Side-chain substitutions in a minibinder against ribonuclease VapC

The target was ribonuclease VapC from Caulobacterales: MRIVVDSSVLVAIATFEADRAAYMQAMEAAAEILISPMNYVEAGIVLTGKGVFVSRDSFDAWLADYRVMIASEPVVDAVALDAYLRFGKGHHPARLNLADCFAYALAKSLDAPLLYKGDDFLLTDVRSALD

The starting binder was a helical protein of 94 residues: MERFRLSPEERERIKAVLREAFRRYAPEVVDLVDEKIDELLSGGAFTAQDLFQVLAEILAIAKELNPEAFPGSSFIRLDIEISLIINAGLEAAE

Backbone model:
Amino acid sequence: MRIVVDSSVLVAIATFEADRAAYMQAMEAAAEILISPMNYVEAGIVLTGKGVFVSRDSFDAWLADYRVMIASEPVVDAVALDAYLRFGKGHHPARLNLADCFAYALAKSLDAPLLYKGDDFLLTDVRSALD
Amino acid sequence: MERFRLSPEERERIKAVLREAFRRYAPEVVDLVDEKIDELLSGGAFTAQDLFQVLAEILAIAKELNPEAFPGSSFIRLDIEISLIINAGLEAAE
């Protein structure tokens, strides 16, 4: 099974949040673990800003240890825009930000479940990788 | 970040479980587990992140000694086992 990961999951694992084991179990069970380029950049910005990683090379090596691959699917941007207009801040109680819309769009485009922290996507129609 | 202290009995139990996990995935560094865990615990209280850092150091040494034995799936499985051990140790310490 292929899964898509949201930036929130990578942050939770790298900063030792309480739920990290559950996320890692879902990732270990997956045949492929994909992240949108937007979520890769978002996670990289957050984690280097927190001082968890000192360089892009160290972040990339860490992603490789967790078998996370950057997806190169070509038709995500239109789906991401539609997701924002439907679920975005100011449009819907789900209040998805830009990076959330790319995670949603990749998961929907691949017909794959999304691994995300807490309630971030509960009000959308994306499948959860923890169900 | 919560800090923990382990009794001598809790220390030995955690070391035994970690030795077995490393024996399965990285037998060449099993003896290093005891050394590094004792070193960590000699400082008194520690965080879960301190323990993970020590175990990551042991894993880095194991990868250096046998790089083809440690694909990413083995790292994730070991990290899961370590997380579960820490959770069990925290319950015992309370």
């Amino acid at each position: 099974m292929r899964i898509v990961v949201d930036s929130s999951v990578l942050v939770a694992i790298a900063t030792f949040e309480a739920d990290r084991a559950a996320y890692m179990q879902a990732m270990e069970a997956a045949a492929e673990i994909l992240i949108s380029p937007m979520n890769y950049v978002e996670a990289g910005i957050v984690l280097t800003g927190k001082g968890v990683f000192v360089s892009r090379d160290s972040f990339d090596a860490w992603l490789a240890d967790y078998r996370v691959m950057i997806a190169s699917e070509p038709v995500v941007d239109a789906v991401a825009l539609d997701a924002y207009l439907r679920f975005g801040k100011g449009h819907h109680p789900a209040r998805l930000n830009l990076a959330d819309c790319f995670a949603y769009a990749l998961a929907k485009s691949l017909d794959a479940p999304l691994l995300y922290k807490g309630d971030d996507f509960l009000l959308t129609d994306v499948r959860s990788a923890l169900d | 970040m919560e800090r923990f202290r382990l009794s001598p009995e809790e220390r030995e139990r955690i070391k035994a479980v970690l030795r077995e996990a490393f024996r399965r995935y990285a037998p060449e560094v099993v003896d290093l587990v005891d050394e590094k865990i004792d070193e960590l615990l000699s400082g008194g209280a520690f965080t879960a992140q301190d323990l993970f850092q020590v175990l990551a150091e042991i894993l880095a040494i194991a990868k250096e000694l046998n790089p083809e034995a440690f694909p990413g799936s083995s790292f994730i499985r070991l990290d899961i086992e370590i997380s579960l051990i820490i959770n069990a140790g925290l319950e015992a310490a309370e």

The site on VapC comprised the helical residues Thr15, Arg20, Ala21, Met24, Gln25, Glu28, Asp65 and Tyr66, together with Phe16, Ala18 and Arg67 in loops. The binder faced this mixture of nonpolar and charged side chains with its third and fourth helices. All structures and all effects on binding were computed, not determined by experiment. Each design was made from, and compared with, the best one so far, called the reference, which at first was the starting binder.

The first design changed arginine 77 to proline, and predicted binding was reduced. From helix 4, Arg77 had lain against the target's Glu28 and formed a salt bridge with it. The proline variant could not be placed reliably on VapC. Proline has neither a positive charge nor a backbone NH for helical hydrogen bonding, so both the ion pair and the helix may have suffered.

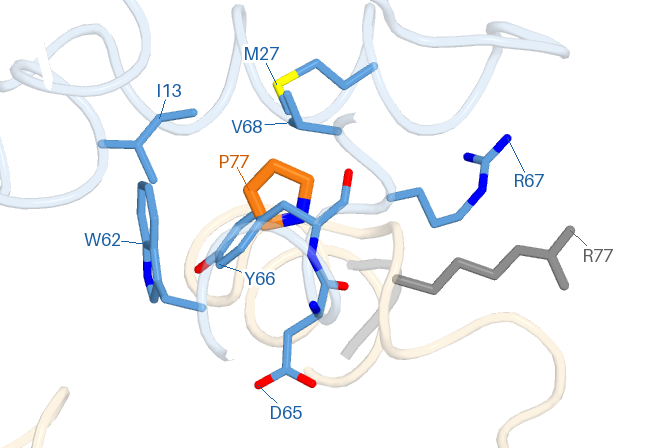
Arginine 77 to proline near target Asp65, Tyr66 and Arg67, with the old side chain in gray, the new one in orange and target residues in blue. Throughout, dashed lines are the polar contacts of just the one model drawn; a bond that most other predictions lack is treated as absent in the text.

Changing phenylalanine 52 to histidine, in helix 3, gave a poorer predicted binder. Phe52 had rested against the target's Phe16, and with histidine the binding geometry became uncertain. In this sequence, the smaller and more polar ring apparently could not stand in for phenylalanine.

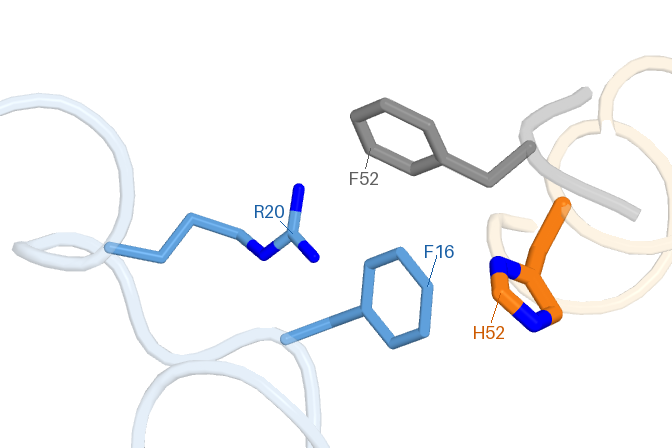
Phenylalanine 52 to histidine, with target Phe16 and Arg20.

The substitution of glycine 72 to serine was predicted to be damaging. Gly72, in helix 4, had only grazed the target's Asp65 and Arg67, yet the variant yielded no dependable model of the complex. There may have been little room for a side chain, although such slight contacts did not establish this.

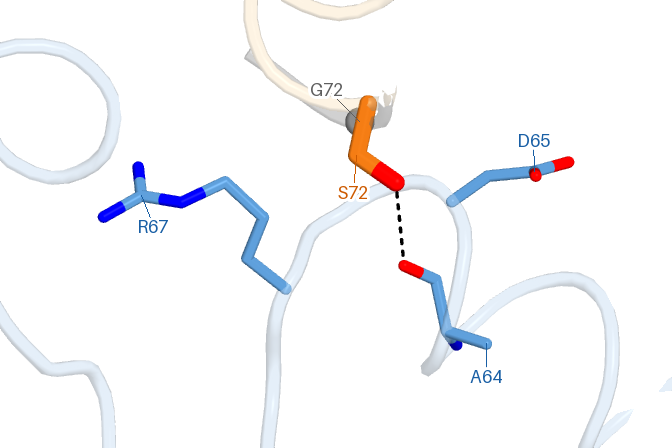
Glycine 72 to serine, with target Ala64, Asp65 and Arg67.

A design changing serine 83 to asparagine was predicted to bind worse. Ser83, also in helix 4, had made a hydrogen bond to the target's Arg20, whereas the variant had no well-defined position on the target. Asparagine can accept hydrogen bonds too, so its greater bulk and reach were the likelier difficulty.

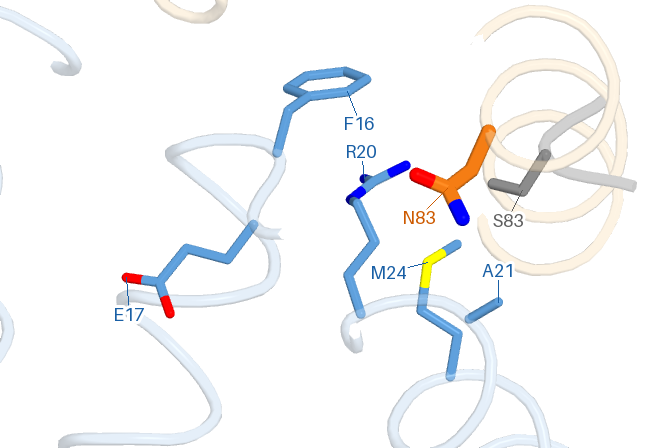
Serine 83 to asparagine, with target Arg20, Ala21 and Met24.

Next came alanine 48 to arginine, in helix 3, and the modelled interface improved greatly. Ala48 had made no persistent contact, and Arg48 only brushed the target's Phe16 and Ala18. Further gains appeared in helix 4, where Ser83 now met the target's Ala21 and Asn87 hydrogen-bonded to the backbone of target Ala18. The long side chain may therefore have helped to seat the binder as a whole, since its own contacts seemed too light to explain the effect. This design became the reference.

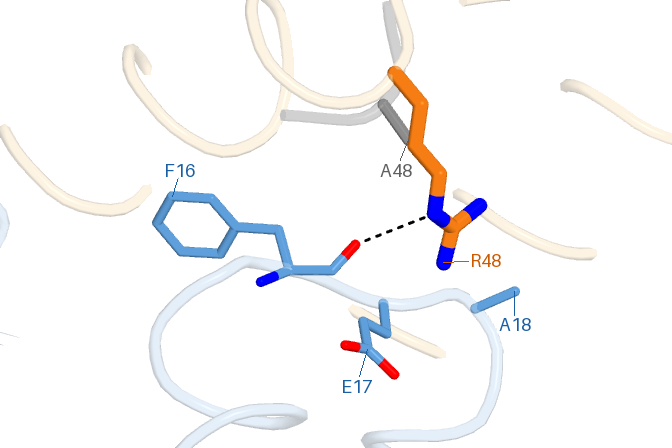
Alanine 48 to arginine, with target Phe16, Glu17 and Ala18.

With Arg48 in place, changing phenylalanine 52 to glutamine sharply reduced predicted binding. In the reference, Phe52 lay against both Phe16 and Arg20 of the target, but glutamine reached only Phe16. The newly acquired contacts of binder Ser83 with target Ala21, and of binder Asn87 with target Ala18, also disappeared. A flexible amide probably supported this arrangement less well than a rigid, flat ring.

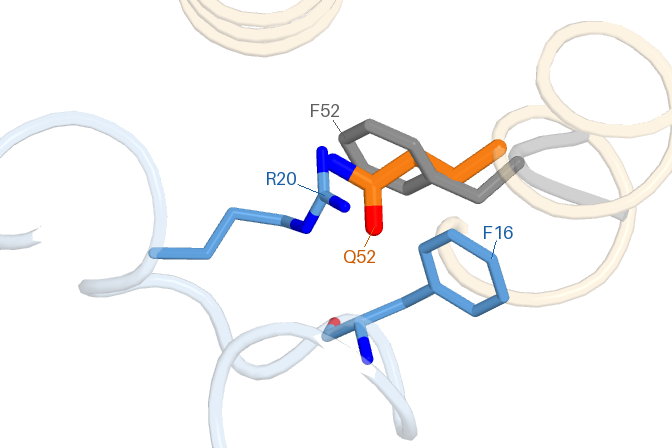
Phenylalanine 52 to glutamine, with target Phe16 and Arg20.

Converting phenylalanine 4 to tyrosine produced a better predicted binder. The substitution added a hydroxyl group to a ring in a binder loop. Neither residue touched VapC consistently, so the contacts did not explain the gain. Tyr4 was carried forward with Arg48 in the new reference.

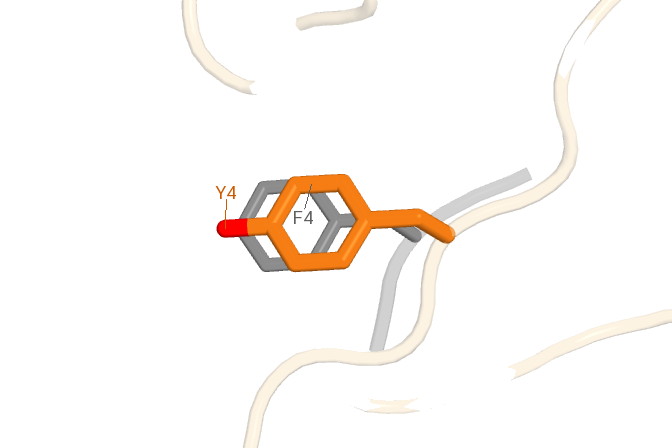
Phenylalanine 4 to tyrosine, with no target residue near enough to be shown.

The change of phenylalanine 52 to glutamine was repeated in this background and was predicted to be severely damaging. Phe52 had still engaged the target's Phe16 and Arg20, and this time no convincing bound arrangement emerged without it. Whatever Tyr4 contributed, it did not make up for the missing ring.

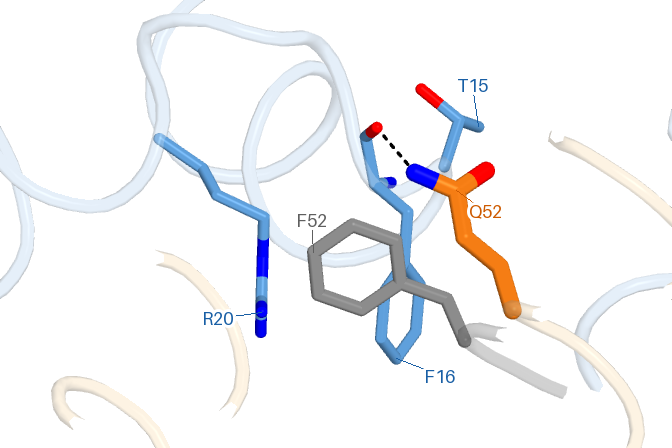
Phenylalanine 52 to glutamine, with target Thr15, Phe16 and Arg20.

On changing phenylalanine 75 to glycine, the modelled interface deteriorated markedly. This helix 4 residue had covered parts of the target's Asp65 and Tyr66, and the variant's placement was unreliable. Glycine removes the whole packing surface and also makes a helix less stable, and either effect could have contributed.

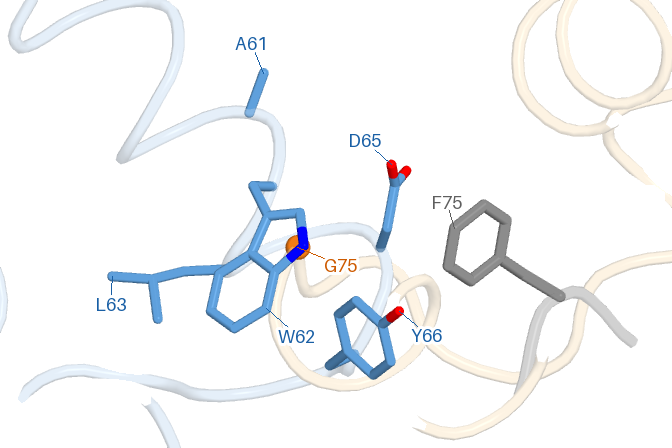
Phenylalanine 75 to glycine, with target Trp62, Asp65 and Tyr66.

The design that changed arginine 77 to isoleucine was predicted to bind far worse. Isoleucine could not reproduce the salt bridge to the target's Glu28, and the complex was no longer modelled with confidence. Isoleucine retains the backbone NH that proline lacks, so the two results together suggested that the long, positively charged side chain itself mattered.

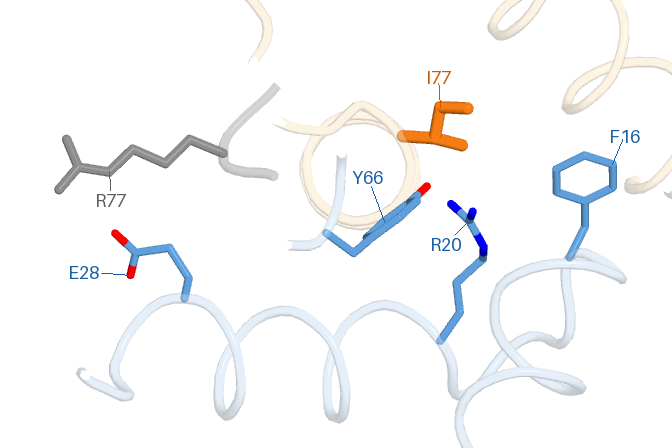
Arginine 77 to isoleucine, with target Phe16, Arg20, Glu28 and Tyr66.

Changing lysine 63 to asparagine greatly reduced predicted binding. Lys63 had extended from helix 3 to lie along the target's Asp65 and pair with its carboxylate. With the short, neutral asparagine, the binder found no clear binding mode. This salt bridge, like that to target Glu28, seemed to help fix the binder's orientation.

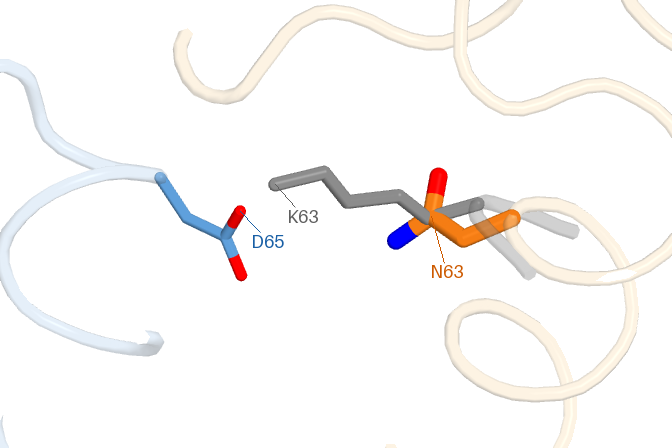
Lysine 63 to asparagine, with target Asp65.

The substitution of phenylalanine 52 to histidine was then made alongside Tyr4 and Arg48, and predicted binding was improved. His52 preserved the contacts with the target's Phe16 and Arg20, plausibly because histidine, unlike glutamine, is a flat aromatic ring. Some interactions of the reference were lost, namely a hydrogen bond from binder Arg48 to the backbone of target Phe16, and the packing of binder Gln49 and Ile76 against target Phe16 and Met24, respectively. The contacts thus offered no clear reason for a gain. The same substitution had been unfavorable in the starting binder, so its effect depended on Arg48, Tyr4 or both. His52 joined them in the reference.

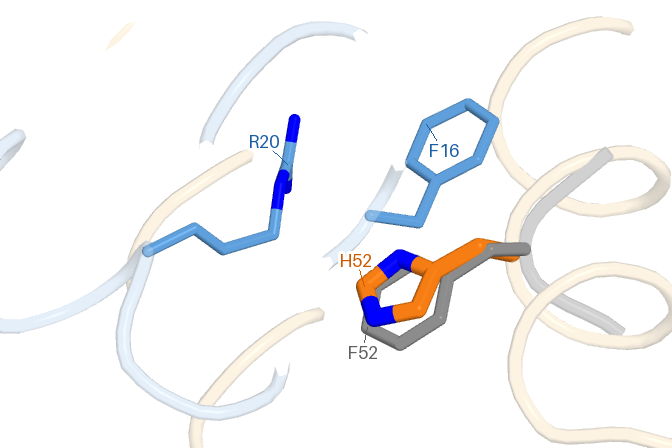
Phenylalanine 52 to histidine, beside target Phe16 and Arg20.

Changing glycine 72 to histidine gave a much poorer predicted binder. Histidine settled against the target's Asp65, which glycine had scarcely reached. However, binder Lys63 lost its packing on that same aspartate, while binder Ala56 and Ile76 parted from target Phe16 and Arg67, respectively. Taken with the serine result, this suggested that a side chain at position 72 crowded the interface.

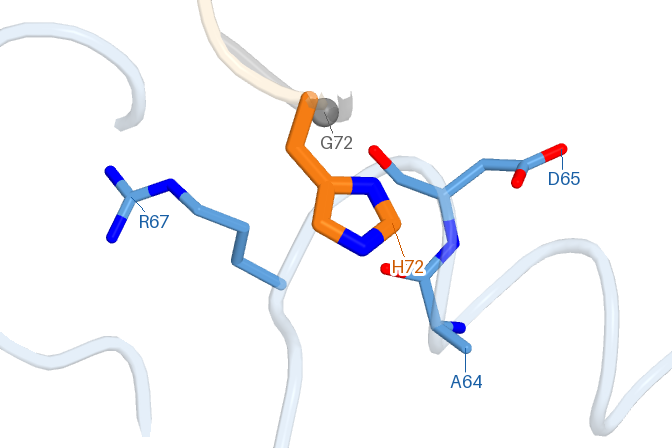
Glycine 72 to histidine, with target Ala64, Asp65 and Arg67.

Lengthening aspartate 79 to glutamate was predicted to be highly damaging. From helix 4, Asp79 had formed a salt bridge with the target's Arg20, touched its Met24 and hydrogen-bonded to its Tyr66. Glutamate kept the Met24 and Tyr66 interactions but lost the salt bridge. Packing was also lost between binder Ala56 and target Phe16, and between binder Lys63 and Phe75 and target Asp65. Because the charge was unchanged, the extra methylene group had probably put the carboxylate out of position.

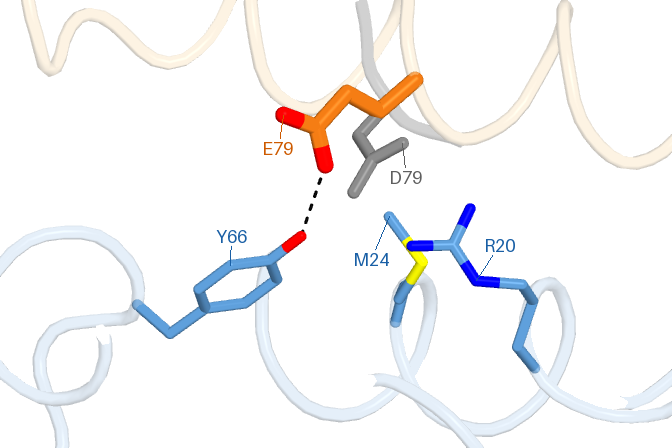
Aspartate 79 to glutamate, with target Arg20, Met24 and Tyr66.

With the change of leucine 84 to methionine, the modelled interface deteriorated substantially. Leu84, in helix 4, had sat against the target's Ala21, whereas methionine made only glancing contact with that residue and target Gln25. Binder His52, Ala56 and Lys63 also lost their packing against target Arg20, Phe16 and Asp65, respectively. Both side chains are hydrophobic, so the branched shape of leucine was the likely advantage.

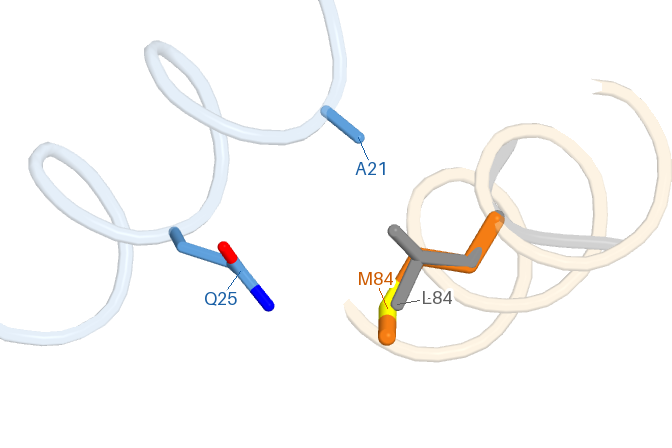
Leucine 84 to methionine, with target Ala21 and Gln25.

A design changing arginine 48 to tyrosine was predicted to bind much worse. Arg48 had by now rested on the target's Ala18. Tyrosine instead contacted target Ala14, Phe16, Val52, Phe53 and Trp62, with a hydrogen bond to Trp62, and the binder moved on the surface. Its Tyr4 reached target Phe16, and its Gln49 met target Phe53 and the backbone of Val54. In exchange, binder His52 left target Phe16 and Arg20, and binder Ala56 also left Phe16. The new contacts apparently did not repay the loss of the earlier arrangement.

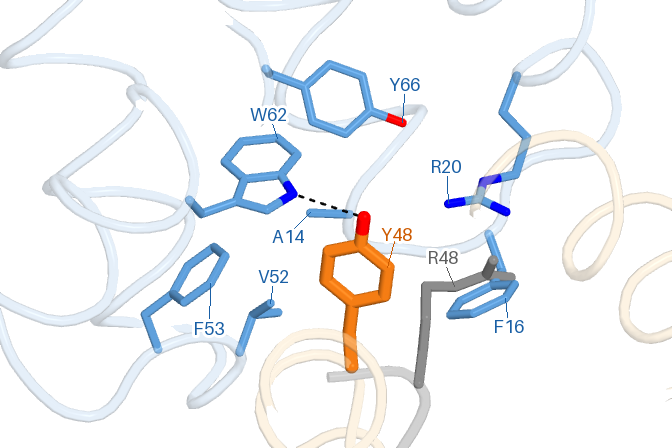
Arginine 48 to tyrosine, with target Ala14, Phe16, Val52, Phe53 and Trp62.

Changing phenylalanine 75 to histidine strongly reduced predicted binding. Phe75 had leaned on the target's Asp65 and Tyr66, and the histidine variant gave no trustworthy bound structure. Since neither glycine nor a polar ring had served, this position probably required a large nonpolar surface.

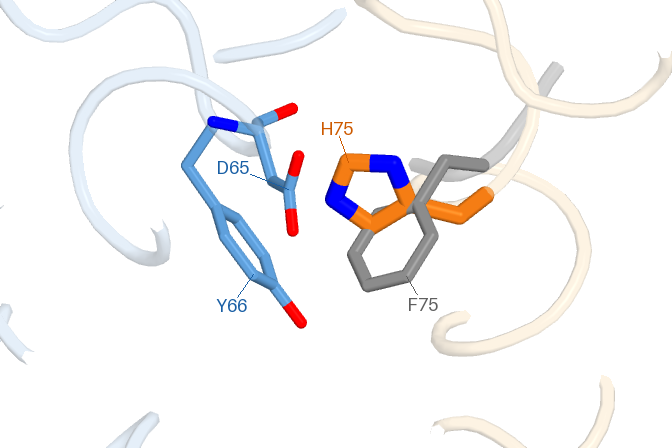
Phenylalanine 75 to histidine, with target Asp65 and Tyr66.

The best design overall combined phenylalanine 4 to tyrosine, alanine 48 to arginine and phenylalanine 52 to histidine. It was predicted to bind far better than the starting binder, and its interface was modelled with confidence. Its sequence was: MERYRLSPEERERIKAVLREAFRRYAPEVVDLVDEKIDELLSGGAFTRQDLHQVLAEILAIAKELNPEAFPGSSFIRLDIEISLIINAGLEAAE

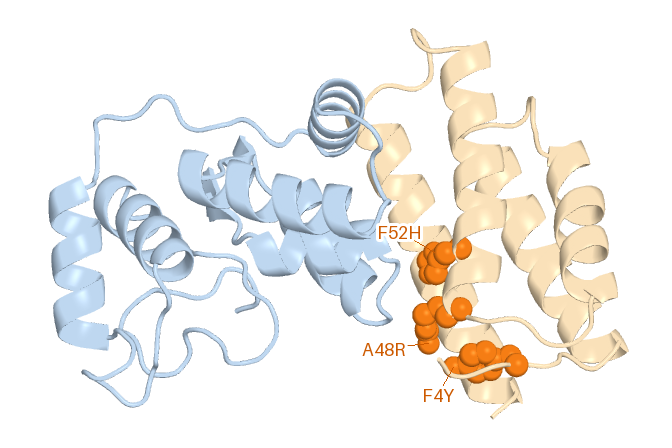
The final complex, with VapC in pale blue, the binder in pale orange and the side chains that differ from the start as orange spheres.

The predictions favored a binder that paired charges precisely around a nonpolar patch. Its Lys63 and Arg77 offered long, positive side chains to the target's Asp65 and Glu28, while its short Asp79 and small Ser83 engaged the target's Arg20. Helix 4 supplied most of the nonpolar surface, with a phenyl ring at position 75 against target Tyr66 and a leucine at 84 against target Ala21. Binder Ile76 and Ile80 extended this packing, Ala56 met target Phe16 and Asn87 bonded to the backbone of target Ala18, although these positions were never varied. In helix 3, the models preferred arginine at 48, beside target Ala18, and an aromatic ring at 52, against target Phe16 and Arg20. Histidine was the better ring only once Arg48 and Tyr4 were present, and the benefit of Tyr4 remained unexplained.

The predictions disfavored removing the binder's positive charge at 63 or 77, adding a side chain at 72, lengthening those at 79 or 83, and placing glycine or histidine at 75. They also weighed against flexible replacements at 52 and 84, and against tyrosine at 48, whose additional contacts came with a displaced binder.